The target was the pimeloyl-ACP methyl ester carboxylesterase of Catenuloplanes.

Target sequence: MTIQYAHNGDVRIAYERFDGGPQPLLLLGGHGRPSTWIPDDFCHALVAAGFSVVRYDHRDSGASTHFDQHRTGGYLRALLRPTRPPYTVEAFAADAAAVLDANGWTSAHLAGGSMGAGVALLLAARAPGRVRSLTLLTAAYTRGHRVLRYTRPGPFRQVLGRRYPPGAAGEEEMTVAVMRMLASPHALDHFDEDLARDIGRRSHARHPSDRRADQRQITAGRTGDPWAFDALPDVPIQIINGLDDPIIRATGGLDLARRLRAPIRFYPGMGHDLPKHLWDTLAADIATLANRPHAPATRPAA

Starting minibinder sequence: MKTEYDEKGLNAEEVEEKIKEIAEEYKKKGIEPFVFVEDSDYSDEEDEKDYEIKSDVKITVDPFGKLK

This is the structural model for those sequences.
């Protein structure tokens, strides 16, 4: 795969395309990391399930445009009293739409994890004709004070608070530590450390990890209007969370599911991650949703 | 082992507790189950506090990941 670029005004968005099946699928990742964290072989599993797949680097990550001249507050301020960021959550949704346009996709199925789930949902609410279905992975309703109720920041603080070697070697070690922390403690015999190192190496090669960029992304995700869906999207929706998610409490996903009037599935041996031993199961569930016959107006407004 | 639970009038915290109970029972038998939750009667109540939203739920337990 070769990195290609979509443009949203002056912002360049790096993406990679995995050609295959007839159904377009856009993958949206979390904050603070490039799309190399969505593994190649997961994309290949989705291709085998009937999709042509695109993954992309959010603004401020990887090979996409970075906003290095802008400062926001640190992680605590980003969550509780965000400063004015250089962009808001609407910009992430507009970037996703630009990636669809660059691929000639009037509409696509979306699968988004963590922050990417919120971006996918916002795109569906703002431009419902662009979205064929939504799979929301490791997702929660974190509006306002609910971020404190539904999330556990401690594991990230512990792992990111460690000292790592400088450069690529340190990013490899940090990536392994983060991915191990996010994984289910009941599935550590499935944890592929060599894959995690490779992800860290490839991520660093695109752009060194940058906590200020991560802080800008979190700040932007909490500003603008991230939860303004006046009506539920009229598309098939599912939520898939890990039964052992160390970051997102089950109540956060359940609350989101009720607001969206959508089913939620909890996977065993899954944390706040995309575990290798479940890629085929995830691909199958995404495909099942994508192949569901569309029934107009089957979901009442909230 | 029981695989379907029809629960009435639960908020999100009560559903979480039920999921934990079910998962622990399966874990005692060496099974790590998939747990599927779907509201069987969506509430029409307007939400002032998210933990007060109640609905009837169907909880389906899939020990082997074969439910689609």
């Amino acid at each position: 795969m070769t990195i290609q670029y979509a443009h949203n005004g002056d912002v360049r968005i790096a993406y990679e395309r995995f050609d295959g099946g007839p159904q377009p699928l856009l993958l949206l990742g979390g904050h603070g990391r490039p799309s190399t964290w969505i593994p190649d072989d997961f994309c290949h599993a989705l291709v085998a399930a009937g999709f042509s797949v695109v993954r992309y680097d959010h603004r401020d990550s990887g090979a996409s445009t970075h906003f290095d001249q802008h400062r926001t507050g640190g992680y605590l301020r980003a969550l509780l009293r965000p400063t004015r960021p250089p962009y808001t959550v609407e910009a992430f949704a507009a970037d996703a739409a630009a990636v669809l346009d660059a691929n000639g996709w009037t509409s696509a199925h979306l699968a988004g994890g963590s922050m990417g789930a919120g971006v996918a949902l916002l795109l569906a609410a703002r431009a419902p004709g662009r979205v064929r279905s939504l799979t929301l992975l490791t997702a929660a309703y974190t509006r306002g004070h609910r971020v404190l109720r539904y999330t556990r920041p401690g594991p990230f603080r512990q792992v990111l608070g460690r000292r790592y070697p400088p450069g690529a070697a340190g990013e490899e070690e940090m990536t392994v530590a983060v991915m191990r922390m996010l994984a289910s403690p009941h599935a550590l015999d499935h944890f592929d450390e060599d894959l995690a190192r490779d992800i860290g190496r490839r991520s660093h090669a695109r752009h060194p990890s940058d906590r200020r960029a991560d802080q800008r992304q979190i700040t932007a995700g909490r500003t603008g209007d991230p939860w303004a869906f006046d009506a539920l999207p009229d598309v098939p929706i599912q939520i898939i969370n890990g039964l052992d998610d160390p970051i997102i409490r089950a109540t956060g996903g359940l609350d989101l599911a009720r607001r969206l009037r959508a089913p939620i599935r909890f996977y065993p041996g899954m944390g706040h991650d995309l575990p290798k031993h479940l890629w085929d199961t995830l691909a199958a569930d995404i495909a099942t949703l994508a192949n569901r016959p569309h029934a107009p107006a089957t979901r009442p407004a909230a | 082992m029981k695989t379907e639970y029809d629960e009435k009038g639960l908020n999100a915290e009560e559903v979480e507790e039920k999921i934990k109970e079910i998962a622990e029972e399966y874990k005692k038998k060496g099974i790590e189950p998939f747990v599927f939750v779907e509201d069987s009667d969506y509430s029409d109540e307007e939400d002032e506090k998210d933990y007060e939203i109640k609905s009837d739920v169907k909880i389906t337990v899939d020990p082997f990941g074969k439910l689609k």

Every structure and every effect on binding described here was computed rather than measured.

The first mutant, Val37→Phe in the binder's second strand, ranked far lower than the starting design, which remained the baseline. Valine had rested against target Leu254 while its backbone hydrogen-bonded to target Ile264. The mutant could not be placed reliably on the target, but a ring was probably too bulky for a site so close to the paired backbones.

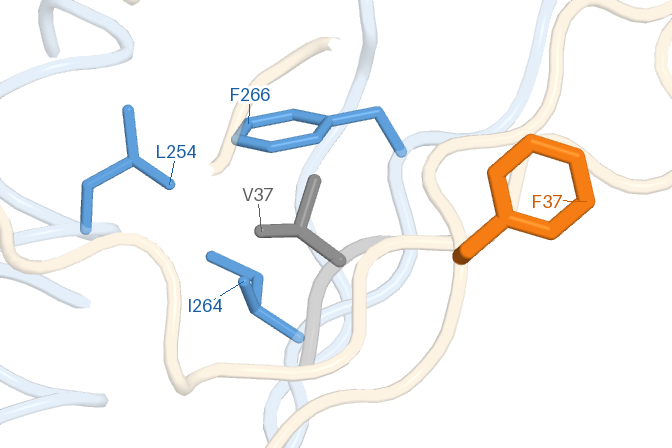
Val37→Phe laid onto the earlier design's pose, with the old side chain gray, the new one orange, and target Leu254, Ile264 and Phe266 blue. Dashes in these pictures mark polar contacts in a single prediction; the description keeps to bonds found in a majority of the models.

Ile19→Leu, in the binder's first helix, was predicted to impair binding severely. Isoleucine had lain against target Leu254 and Phe266, and with leucine no convincing complex emerged. As the two are alike in size and hydrophobicity, the position of the branch may have mattered.

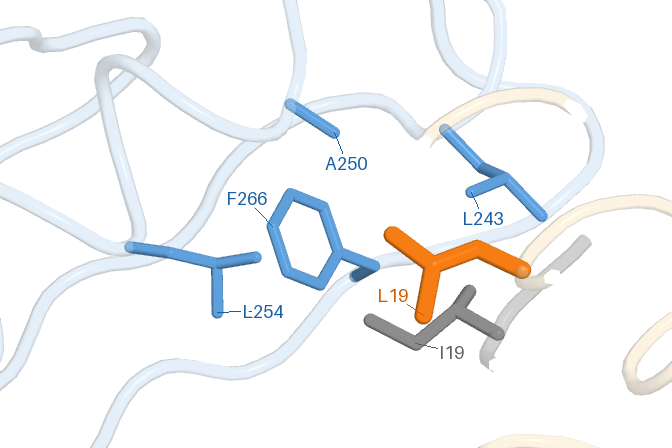
Ile19→Leu with target Leu243, Ala250, Leu254 and Phe266.

With Phe34→Ala, in the second strand, predicted affinity was lower. The ring had covered target Tyr267, Pro268 and Thr281, whereas alanine reached only Tyr267. A new salt bridge from binder Asp50 to target Arg259 apparently did not make up for the lost packing.

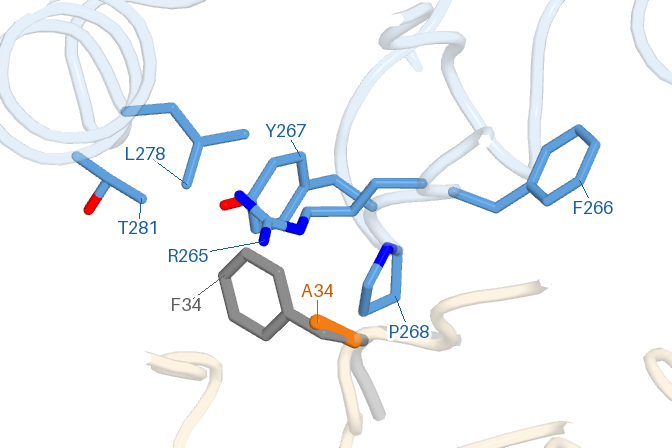
Phe34→Ala with target Tyr267, Pro268, Thr281 and their neighbors.

A mutant combining Tyr42→Leu, Asp47→Ile and Lys68→Arg, all in loops, was predicted to bind far worse. In the baseline, the tyrosine had leaned on target Arg261, the aspartate had no lasting partner, and the lysine only grazed target Thr288. The mutant's placement was uncertain, and the damage could not be assigned to any one replacement.

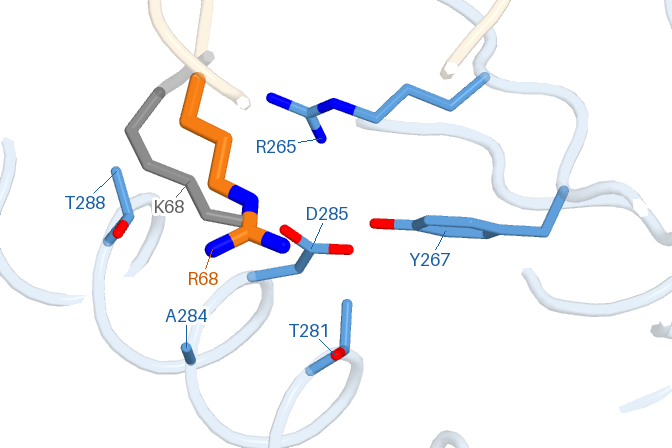
Lys68→Arg with target residues including Ala284, Asp285 and Thr288.

Asp39→Tyr, in the second strand, was predicted to improve binding and became the baseline. Aspartate had packed against target Arg258 alone; tyrosine also reached Ala257, suggesting that a broad ring covered this part of the target helix better. Binder Phe34 and Val37 added packing against target Arg265 and Ile264, respectively, while target Arg258 exchanged a hydrogen bond with binder Ser55 for a salt bridge with binder Asp50.

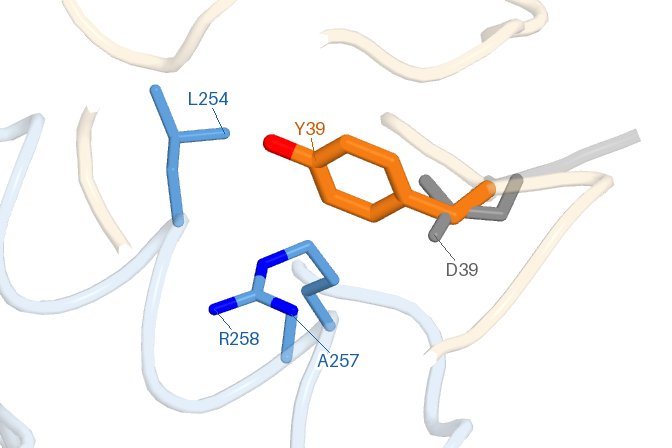
Asp39→Tyr with target Leu254, Ala257 and Arg258.

On this background, Val37→Ile was predicted to be harmless but offered no gain and was not kept. Isoleucine preserved valine's contacts with target Leu254 and Ile264 and extended to Phe266. There seemed to be room for one more carbon.

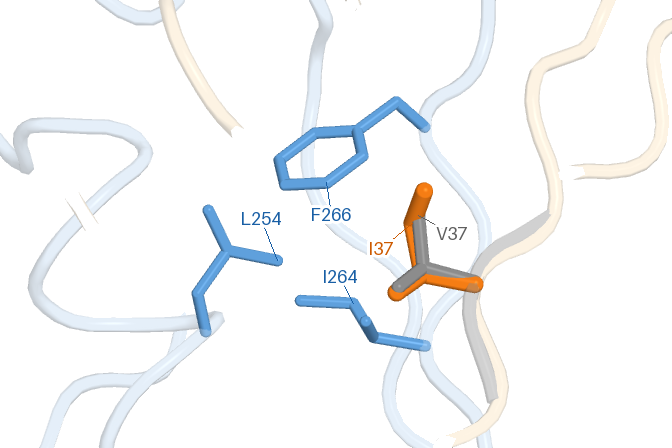
Val37→Ile with target Leu254, Ile264 and Phe266.

Together, Lys27→Ile, Val35→Ile and Phe36→Thr ranked higher, and all three joined Tyr39 in the baseline. In the binder's second strand, Phe36 had lain across target Pro263 and Arg265; threonine instead hydrogen-bonded to that arginine, a plausible match for its polar tip. Binder Ile35 kept valine's backbone bond to target Phe266. Position 27, in the first helix, gave up a faint contact with target His186, and binder Val37 stopped packing against target Ile264. The new hydrogen bond was a tempting explanation, but no mutant isolated it.

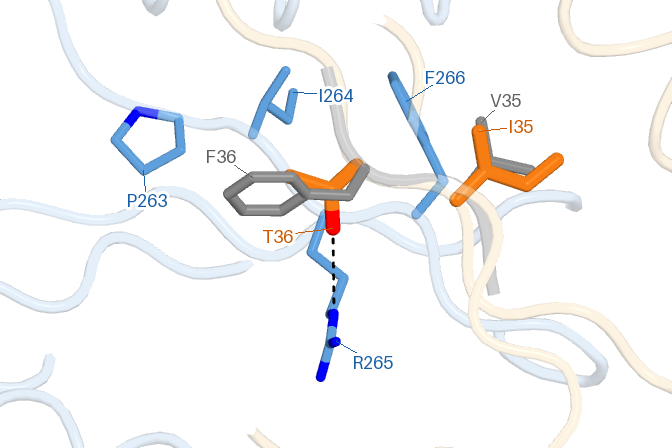
Phe36→Thr and Val35→Ile with target Pro263, Ile264, Arg265 and Phe266.

Pro33→Ala left predicted affinity essentially unchanged and was set aside. In the loop before the second strand, either residue merely brushed target Phe266 and Pro268, so there was probably little to lose.

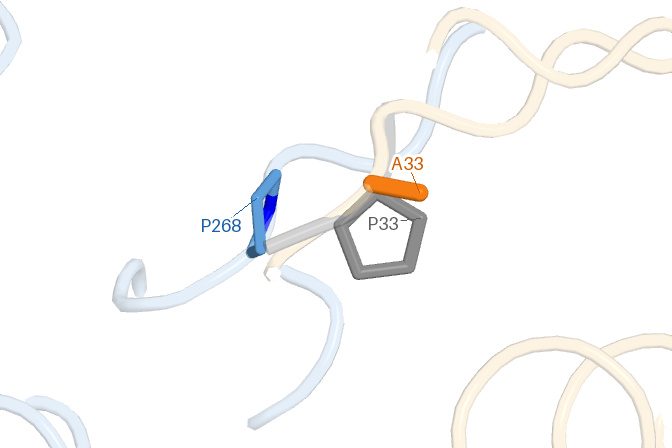
Pro33→Ala with target Pro268.

Val37→Tyr was predicted to be very harmful. Tyrosine retained the packing against target Leu254 and the backbone bond to Ile264, and even added packing against the latter, so the contacts alone did not explain the drop. Taken with phenylalanine and isoleucine, it suggested a site suited to compact aliphatic side chains.

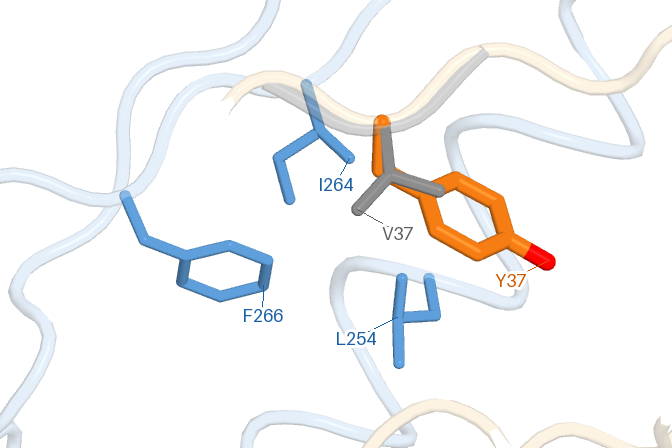
Val37→Tyr with target Leu254, Ile264 and Phe266.

The mutant carrying Pro33→Ser, Val37→Ile and Leu67→Lys ranked about level with the baseline, which stayed in place. The isoleucine again reached target Phe266, the serine remained peripheral, and the lysine lost leucine's marginal contacts. The binder's first helix gained packing against target Leu243 and Pro268, but binder Glu32 and Phe34 let go of that proline, and binder Glu13 lost its salt bridge to target Arg149. Gains and losses may have cancelled.

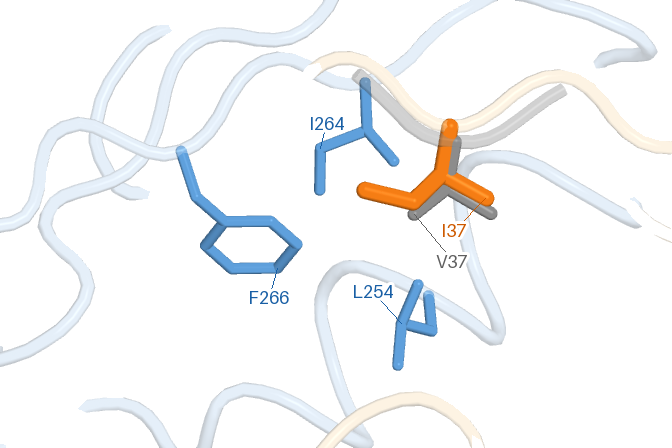
Val37→Ile with target Leu254, Ile264 and Phe266.

Predicted affinity was far lower for Val37→Tyr combined with Asp62→Lys and Lys66→Glu, and no dependable binding geometry was found. Asp62, in the binder's third strand, had formed a salt bridge with target Arg265, while binder Lys66 had no regular partner. Reversing a charge beside the arginine could have hurt, but the tyrosine had already caused a large drop by itself.

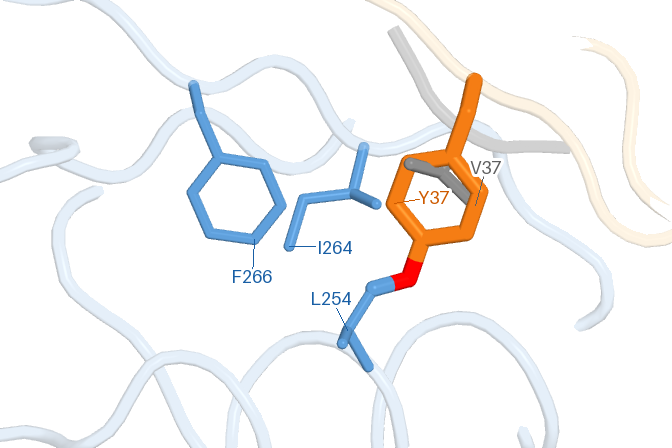
Val37→Tyr with target Leu254, Ile264 and Phe266.

Asp62→Ile alone was predicted to bind about as well as the baseline and was not adopted. The salt bridge to target Arg265 gave way to a glancing contact, implying that this charge pair was dispensable.

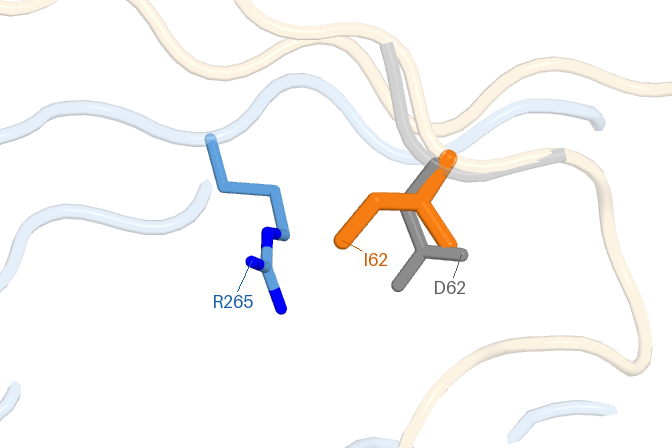
Asp62→Ile with target Arg265.

Ala12→Leu, Ser43→Ala and Glu46→Asp were jointly predicted to be harmless, without displacing the baseline. From the first helix, leucine extended alanine's contact with target Thr251 to Leu254, Asp255 and Arg258. In the binder's long loop, Ala43 packed against target Arg258 where serine had made a backbone hydrogen bond, and Asp46 kept glutamate's links to target Tyr141, Arg143 and Arg259 while adding Arg146. However, binder Glu13 parted from target Arg149 and binder Tyr39 from target Ala257, perhaps offsetting the additions.

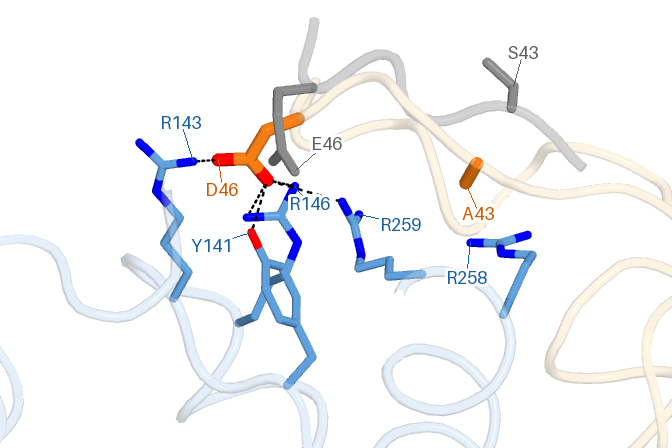
Glu46→Asp and Ser43→Ala with target Tyr141, Arg143, Arg146, Arg258 and Arg259.

Glu16→Trp, in the first helix, ranked much the same as the baseline and was left behind. Glutamate had touched target Ala250 and Thr251; the indole lay against target Leu243 and Ala250. Any benefit from the larger nonpolar surface may have been balanced by losses elsewhere, as binder Glu13 released target Arg149 and binder Glu46 released target Tyr141 and Arg143.

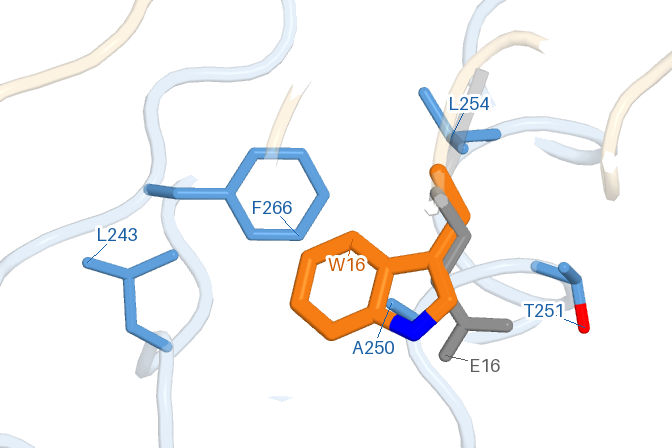
Glu16→Trp with target Leu243, Ala250, Thr251, Leu254 and Phe266.

With Glu16→Lys, Phe34→Asn and Asp50→Glu, predicted affinity hardly moved, and the baseline stood. Lysine packed against the same residues as glutamate despite its opposite charge. Asparagine held target Arg265 and Tyr267 but lost Pro268, Leu278 and Thr281, while binder Glu50 kept a salt bridge to target Arg146 and lost the one to Arg259. The first helix gained contacts with target Leu243, Asp244 and His186, though it lost Arg149. Those gains may have cushioned the removal of the ring, which had been costly with alanine.

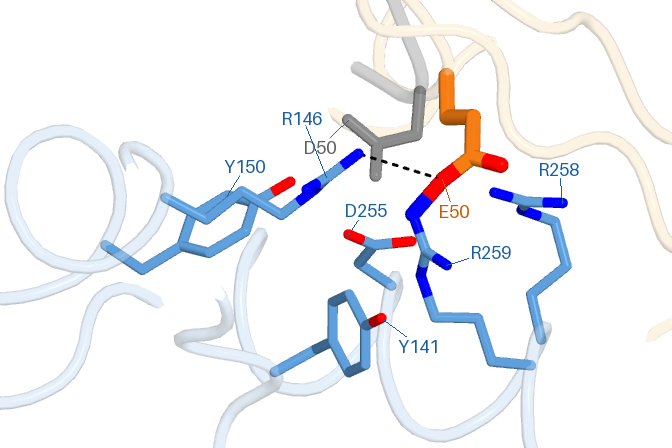
Asp50→Glu with target residues including Arg146, Asp255 and Arg259.

The combination of Glu13→Lys, Ile35→Tyr and Leu67→Ile was predicted to be neutral and was not carried forward. Lysine forfeited the salt bridge to target Arg149. Tyrosine maintained the backbone bond to target Phe266 and reached Leu243, and isoleucine settled against target Asp285, which leucine had only skimmed. Among other shifts, target Leu254 lost binder Ile19 but gained binder Ala12 and Tyr39. The strand pairing at position 35 thus appeared tolerant of different side chains.

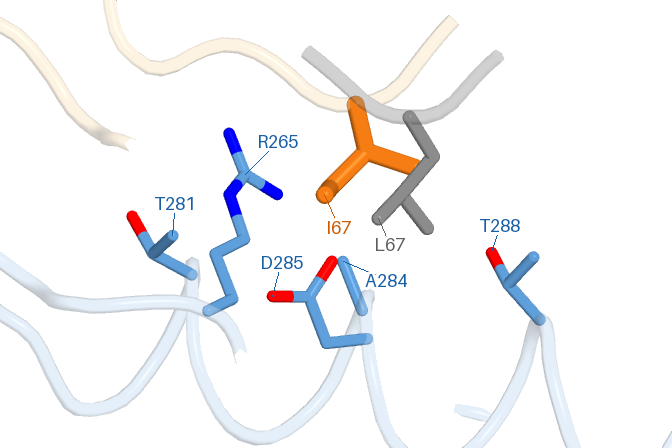
Leu67→Ile with target Arg265, Thr281, Ala284, Asp285 and Thr288.

Ser43→His ranked alongside the baseline and was not retained. Serine's backbone hydrogen bond to target Arg258 disappeared, histidine found no stable partner, and binder Glu46 lost target Tyr141 and Arg143. These loop contacts seemed to contribute little.

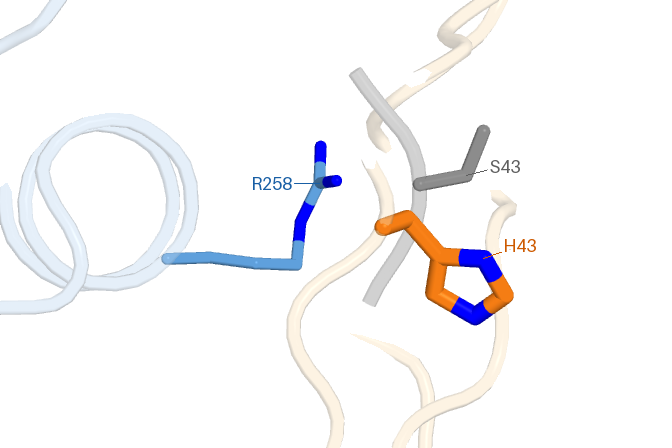
Ser43→His with target Arg258.

The best design overall carried Lys27→Ile, Val35→Ile, Phe36→Thr and Asp39→Tyr. It was predicted to bind far better than the start, with a confidently modelled interface.

Final sequence: MKTEYDEKGLNAEEVEEKIKEIAEEYIKKGIEPFITVEYSDYSDEEDEKDYEIKSDVKITVDPFGKLK

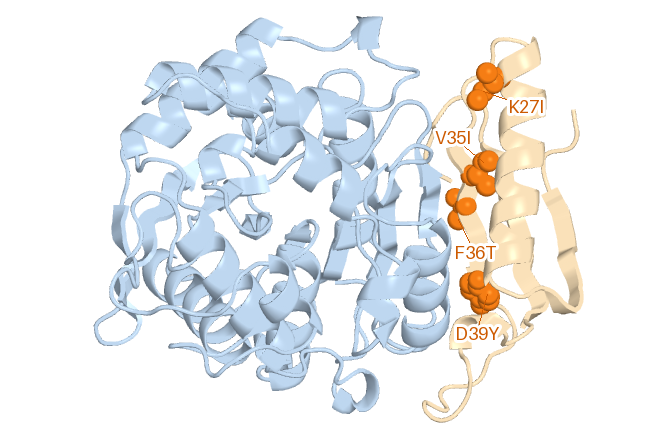
The final complex, with the target pale blue, the binder pale orange and the side chains that differ from the start as orange spheres.

The predictions favored a binder that paired its backbone at positions 35 and 37 with target Phe266 and Ile264, and set compact, β-branched side chains against target Leu254: isoleucine at 19, and valine or isoleucine at 37. Aromatic rings suited the flanks, with binder Phe34 over target Tyr267, Pro268 and Thr281, and binder Tyr39 over target Ala257 and Arg258. Threonine at 36, facing target Arg265, was favored as part of a set with isoleucines at 27 and 35. Acidic binder residues complemented the surrounding target arginines, although several salt bridges could be lost without a net penalty, and extra contacts did not reliably raise predicted affinity. The things to avoid were an aromatic ring at 37, leucine at 19, alanine at 34, and the combination of Leu42, Ile47 and Arg68 in the binder's loops.